# What a helical minibinder needs at the serine site of an S51-family peptidase

The residue that stands out at this site is a serine. It sits beside a glutamate, close to a histidine and a glycine-rich loop, so a binder meets side chains that can hydrogen-bond and a good deal of exposed backbone. The target is a peptidase family S51 protein from the Microgenomates group, and S51 enzymes are serine peptidases.

Target: MKTKYILHGGYASRVNVENDKFFKEILINTPQKLKVLLVFFSKENDRIPVNRDEDIKMFVKNKDNHDLEFEVAEENRFVVQIKRSDIIYFHGGNTQKLVDALNMFSNLKESFEGKVIAAESAGANALSAFYYSPVTNTPNKGLGIVPVKLSPHFDGTTGGKELEEVASDLESCYLPEFKYKVF

Starting binder, 67 residues: MTFEERIEQLAELAIERLDRAARAGGRPSIRPEEVTFEAVEAVLDEVGVDILEALLMYHLVRRLYRR

Folding the sequences together gives this model.
Amino acid sequence: MKTKYILHGGYASRVNVENDKFFKEILINTPQKLKVLLVFFSKENDRIPVNRDEDIKMFVKNKDNHDLEFEVAEENRFVVQIKRSDIIYFHGGNTQKLVDALNMFSNLKESFEGKVIAAESAGANALSAFYYSPVTNTPNKGLGIVPVKLSPHFDGTTGGKELEEVASDLESCYLPEFKYKVF
Amino acid sequence: MTFEERIEQLAELAIERLDRAARAGGRPSIRPEEVTFEAVEAVLDEVGVDILEALLMYHLVRRLYRR
């Protein structure tokens, strides 16, 4: 089956009808029983329990008839955890920290084959080919798993010009808060 | 960039995002009583900060915010 990628522009844990659509999109055309791997490599360890509970709450709110089992990703078990999961969810946080952690894995795109991969904010940045950083005011490289030039938290203008100047052959993906796109 | 420059840029980004959210809700800017540690931390969704950065950024946002 084709891998489904869903990139989200930010604030995915907030109460908003667009976020409900995002979490329902993750579950479209999936089996009734699903294992969700939550990835917090972008976060400091002391923040993970709160962010885990927030993400689980959003999934459960939107689960309809699905039976969801949750697991928290661990770097030393990540590849094995991916293989046994149906859905991989990349939580936002520190983009560079996430990119650095994911770069330690050599065959990640192959490990994702046939799964639903959802990623918000920093997660979306990490999976992109290039993303705009509002701190450095430059395009930065992601892993290139999704071959797009991404700007999360898109305000309608910021970062667009800078992204147009790199990798002219790649699609631009500008995502305001709460919005998502399927690839 | 230096640590101080990072904190300043994070604070400026947080202020912009807080004010943008207030404007979307029909207000010209966020009110001072709404500038809480949690609110400031929550708007930096893709940047990520550790606890020390969050505290310094929050302190700076409070100092820079005048209303």

The serine is the target's S121, with E120, H153 and the G92/G93 loop around it. In the starting design, the binder's D45 hydrogen-bonds to S121 and H153, its E41 forms a salt bridge with the target's R47, and its first helix lies along P134, V135 and H153. Everything here, poses and outcomes alike, comes from computed models of the complex and how they score; nothing has been measured.

## The 94–96 loop and H153

**Step 1** makes the replacements Q9->R/G48->D. The binder's Q9, on the first helix, packs against the target's V135, while G48, in a loop, only grazes G93 and N94. The pair is predicted to strengthen binding, and both replacements join the baseline. R9 keeps V135 and adds a side-chain hydrogen bond to the backbone of P134. D48 packs against N94 and Q96 and hydrogen-bonds to the backbone of T95 and Q96. A likely reason is that both new side chains offer polar groups to exposed target backbone.

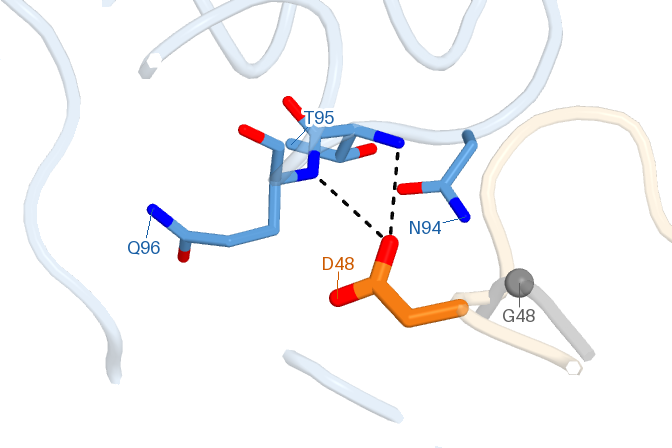
G48->D beside the target's N94, T95 and Q96, with the old side chain in gray, the new one in orange and the target's residues in blue. Throughout, dashed lines are the polar contacts of just the one model drawn; some don't hold up in repeat predictions, and the text doesn't count them.

**Step 2** tries R17->Q/D48->L. The binder's R17, on the first helix, packs against H153, and D48 holds the loop contacts just described. By the model, this version is much less likely to bind, and the baseline stays. No reliable pose comes back, so there are no new contacts to read. Leucine cannot replace the hydrogen bonds of D48, which probably hurts.

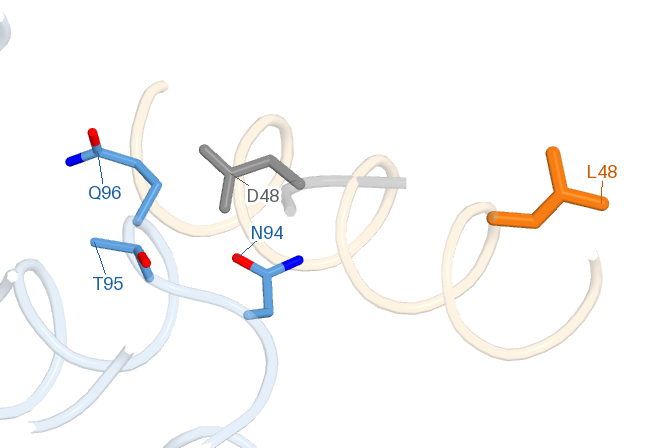
D48->L laid onto the earlier pose, near the target's N94, T95 and Q96.

**Step 3** combines R17->Y/A24->G. R17 again starts out against H153; A24, further along the same helix, has no steady contact with the target. The result is a large predicted loss, and neither replacement is kept. The model cannot place this binder with confidence. Tyrosine is bulky and lacks arginine's positive charge, which may be the problem, though A24->G could contribute.

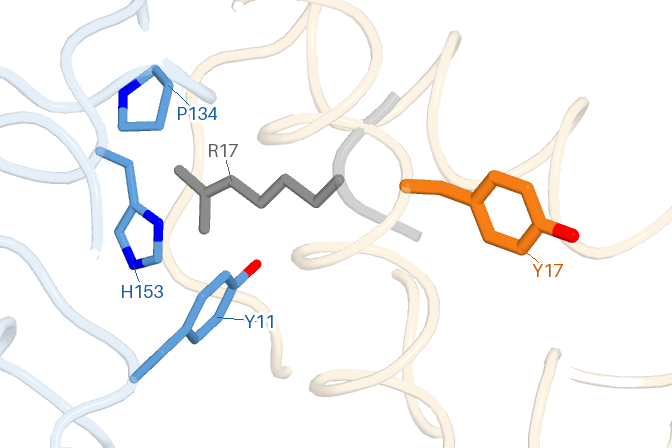
R17->Y laid onto the earlier pose, with the target's Y11, P134 and H153.

**Step 4** pairs R17->I/D48->L, touching the H153 contact and the 94–96 loop together. It is predicted to be strongly deleterious, and the baseline is unchanged. Again the pose is unreliable. Both new side chains are nonpolar where the old ones were charged, a plausible cause that cannot be divided between them.

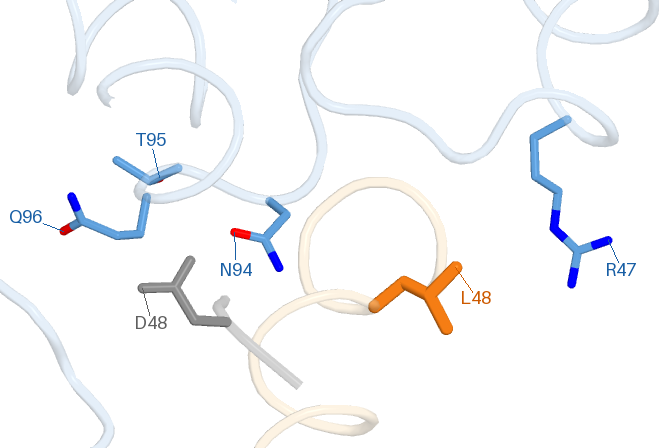
D48->L laid onto the earlier pose, with the target's R47, N94, T95 and Q96.

## Around S121 and the K43/R47 edge

**Step 5** makes E41->K/D45->E. The binder's E41, on the second helix, has its salt bridge with the target's R47. D45, in the loop that follows, hydrogen-bonds through its side chain to S121, H153 and the backbone of Y11, while its own backbone pairs with G93 and A122. The change is predicted to weaken binding severely, so the baseline holds. No trustworthy pose emerges. Lysine would put a positive charge near R47, a likely source of repulsion.

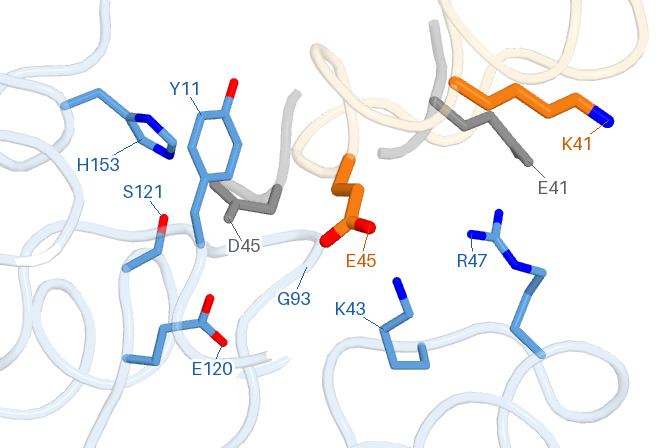
D45->E and E41->K, with the target's Y11, K43, R47, G93, E120, S121 and H153.

**Step 6** tries D45->E/V49->G. D45 has the same contacts around S121, and V49, a little further along the loop, lightly meets the target's N94. Binding is predicted to diminish sharply, and the baseline remains. The model settles on no dependable arrangement. Glutamate keeps the charge but is longer, so it may not fit where aspartate does; the glycine may also matter.

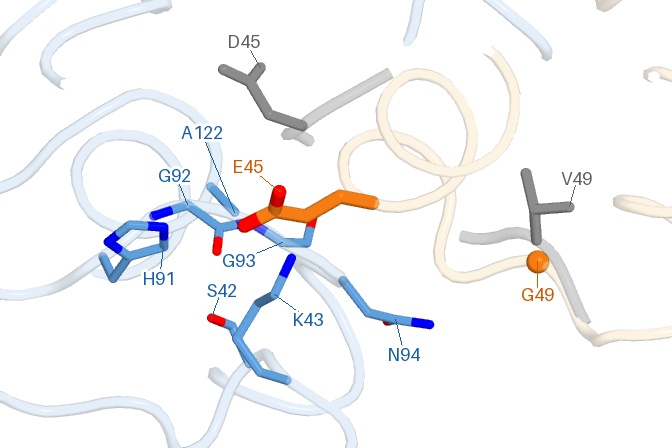
D45->E and V49->G laid onto the earlier pose, near the target's S42, K43, H91, G92, G93, N94 and A122.

**Step 7** makes R6->N/E41->W. The binder's R6, near the start of the first helix, has only slight contact with V135; E41 has its salt bridge with R47. The model rates this far less likely to bind, and nothing is carried forward. The pose is too uncertain to interpret. Tryptophan has no charge to offer R47, which probably counts against it.

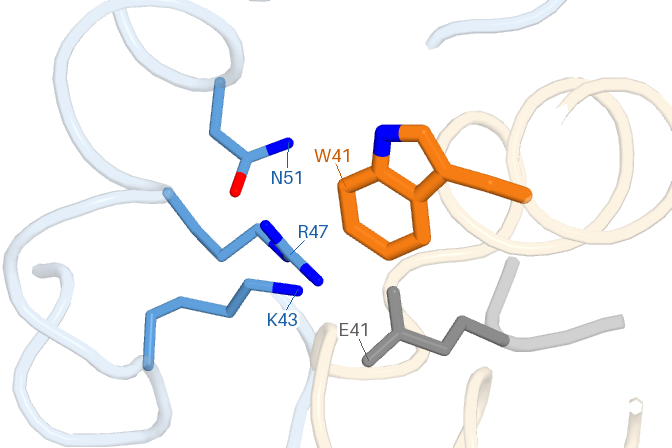
E41->W laid onto the earlier pose, with the target's K43, R47 and N51.

**Step 8** combines A42->W/D45->L. The binder's A42, on the second helix, brushes the target's Y11 and R14, and D45 bonds to S121 and H153. This is another large predicted loss, with the baseline kept. No confident placement is found. Leucine's side chain cannot hydrogen-bond, and that alone could be costly here, though the much larger tryptophan may also clash.

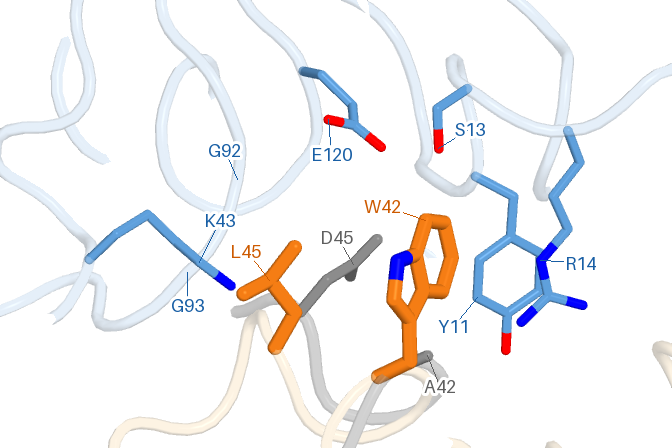
D45->L and A42->W laid onto the earlier pose, near the target's Y11, S13, R14, K43, G92, G93 and E120.

**Step 9** tries L10->V/D45->Q. The binder's L10, on the first helix, packs against V135; D45 is as before. The pair is predicted to be highly deleterious and is dropped. The model gives no pose to rely on. Glutamine can hydrogen-bond but is longer than aspartate, so length is again a reasonable suspect.

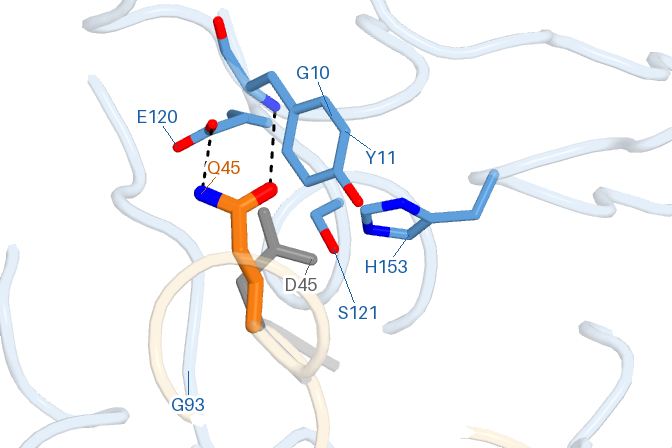
D45->Q, with the target's G10, Y11, G93, E120, S121 and H153.

**Step 10** makes R6->L/D45->H. R6 lies lightly near V135, and D45 keeps its network around S121. Binding is predicted to be much weaker, and the baseline stands. Once more the pose is unsettled. Histidine's ring is larger than aspartate's side chain and may crowd the site.

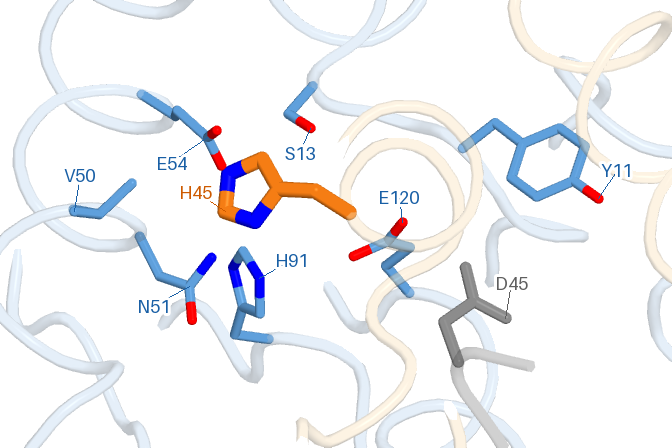
D45->H laid onto the earlier pose, near the target's Y11, S13, V50, N51, E54, H91 and E120.

## The target's D46 and Y11

**Step 11** makes I51->R/H59->R, both on the third helix. Neither old residue has a steady contact with the target. The pair is predicted to boost binding, and both replacements enter the baseline. R51 forms a salt bridge with the target's D46, although the like-charged R47 is close by; R59 touches nothing steadily. The new charge pairing is the likeliest reason, but H59->R is not tested separately.

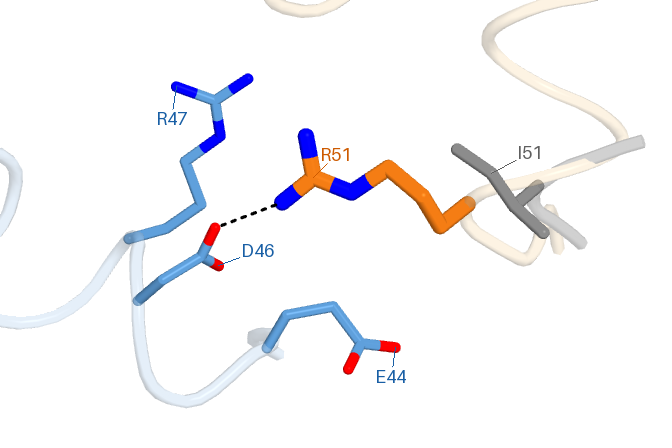
I51->R, with the target's E44, D46 and R47.

**Step 12** makes V43->S/A54->M. The binder's V43, on the second helix, packs against Y11; A54, on the third, has no steady target contact. The model predicts a gain, and both are carried forward. S43 still packs against Y11, and M54 still touches nothing. Elsewhere, R9 gains a hydrogen bond to N137, the backbone of R17 bonds to Y11, A21 packs against Y11, and R51 no longer crowds R47. These shifts fit the gain, but the contacts do not show which replacement causes them.

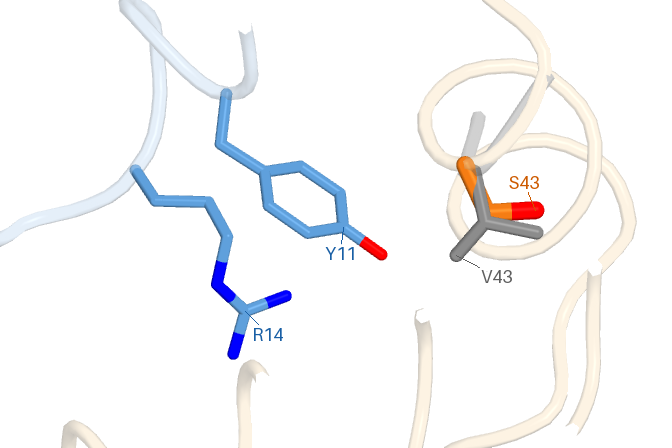
V43->S, with the target's Y11 and R14.

## Between G93, S121 and H153

**Step 13** makes E46->D/Y65->R. The binder's E46, next to D45, uses its backbone to bond with G93 and T95 and packs against S121, A122 and P152. Y65, on the third helix, has no steady target contact. The step is predicted to be beneficial, and both replacements join the baseline. D46 keeps the backbone bonds and packs against S121, P152 and H153; R65 still contacts nothing. L18's backbone now bonds to Y11, and V47 reaches P134. A shorter acid may fit better beside H153, though Y65->R shares the credit.

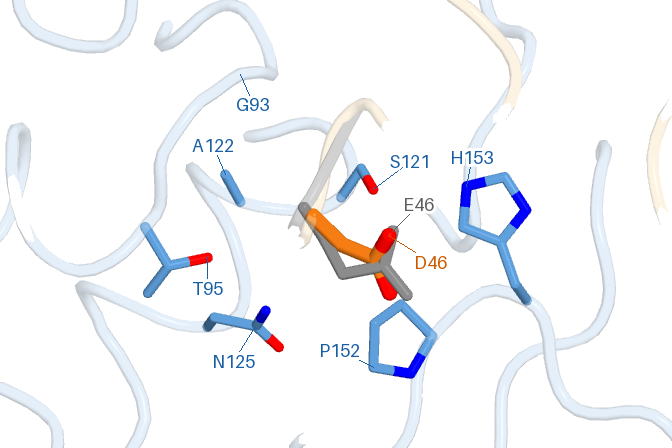
E46->D, with the target's G93, T95, S121, A122, N125, P152 and H153.

**Step 14** tries L18->S/D46->N. The binder's L18 bonds to Y11 through its backbone, and its D46 has the contacts just listed. The outcome is a large predicted loss, so the baseline stays. N46 loses its backbone bonds to G93 and T95, keeping only packing against S121 and A122, while S18 has no steady contact. E41 also loses a salt bridge with K43. Asparagine is close to aspartate in size but uncharged, so charge may matter, though L18->S could be equally to blame.

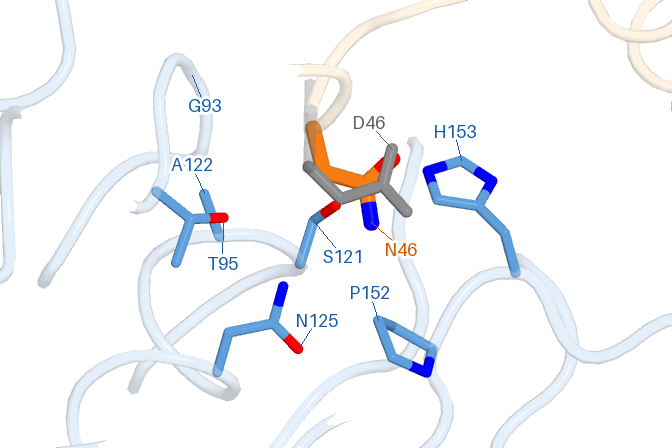
D46->N, with the target's G93, T95, S121, A122, N125, P152 and H153.

**Step 15** makes F37->L/D45->N. The binder's F37, on the second helix, packs against the target's R47; D45 has its network around S121. The pair is predicted to be neutral, and the baseline is left as it was. N45 keeps its backbone pairing and its bonds to S121 and H153, and adds one to E120. L37 barely meets R47, but E38 now forms a salt bridge there, while E41 loses K43. Asparagine matches aspartate's size and can still hydrogen-bond, which probably explains why it is tolerated.

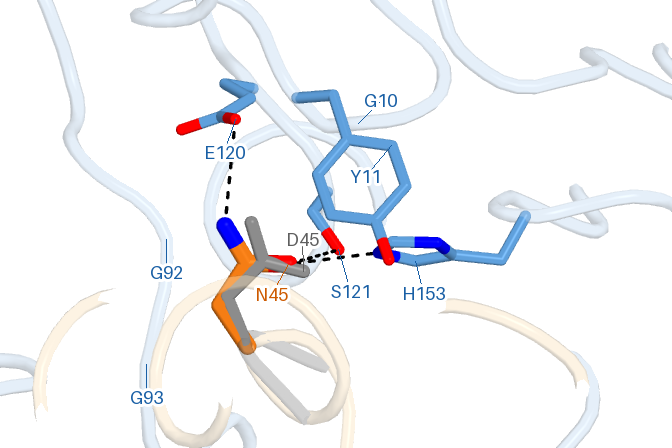
D45->N, with the target's G10, Y11, G92, G93, E120, S121 and H153.

**Step 16** makes A21->F/E41->W. The binder's A21, on the first helix, packs against Y11 and R14; E41 has salt bridges with K43 and R47. This version is predicted to weaken binding, and the baseline remains. F21 keeps its contacts and adds F178, but W41 only packs against R47. R9 loses N137, and L18's backbone loses Y11. The lost salt bridges are a likely cause, apparently not offset by the extra aromatic contact.

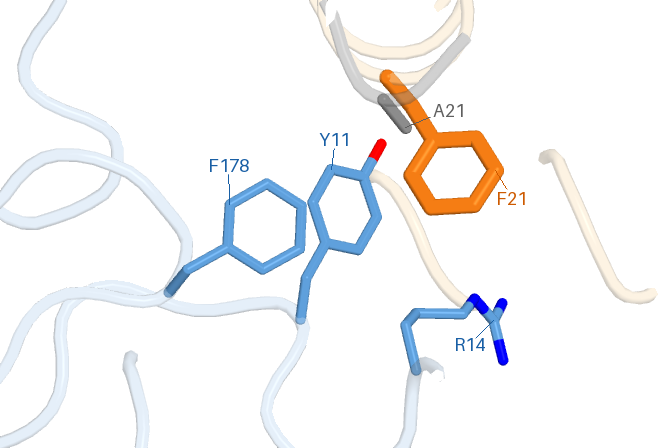
A21->F, with the target's Y11, R14 and F178.

The best design overall is therefore the one from step 13, predicted to bind far better than the start:

Final binder: MTFEERIERLAELAIERLDRAARAGGRPSIRPEEVTFEAVEASLDDVDVDRLEMLLMYRLVRRLRRR

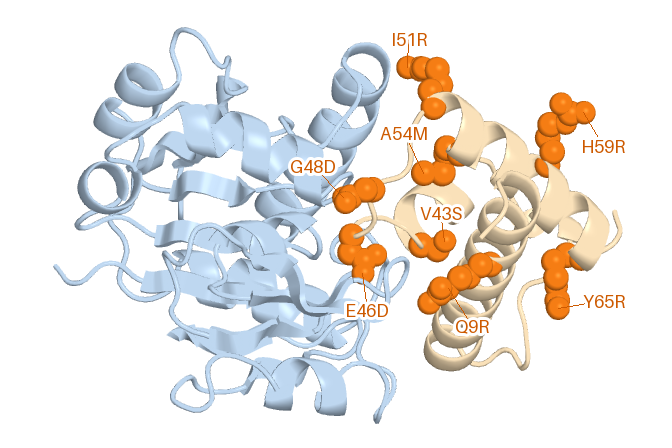
The whole final complex, with the target in pale blue, the binder in pale orange and the side chains that differ from the start as orange spheres.

## What this target wants from a binder

Around S121 and H153, the predictions favor a short side chain that can hydrogen-bond at binder position 45. Aspartate and asparagine both serve, while glutamate, glutamine, histidine and leucine all appear in failed pairs. Next door, position 46 favors aspartate over glutamate, and asparagine looks risky, with partner changes clouding both comparisons.

Along the 94–96 loop, a polar, acidic residue at 48 suits the exposed backbone; leucine fails there twice, each time alongside a change at R17. Arginine is the safest choice at 17, since glutamine, tyrosine and isoleucine all come with large predicted losses, though never alone.

At the charged edge, the models favor an acid at 41 facing K43 and R47, and an arginine at 51 facing the target's D46. Lysine or tryptophan at 41 is best avoided. Near Y11, small residues at 21 and 43 are enough, and arginine at 9 can reach P134 and N137. Whether any of this holds for real binding remains untested.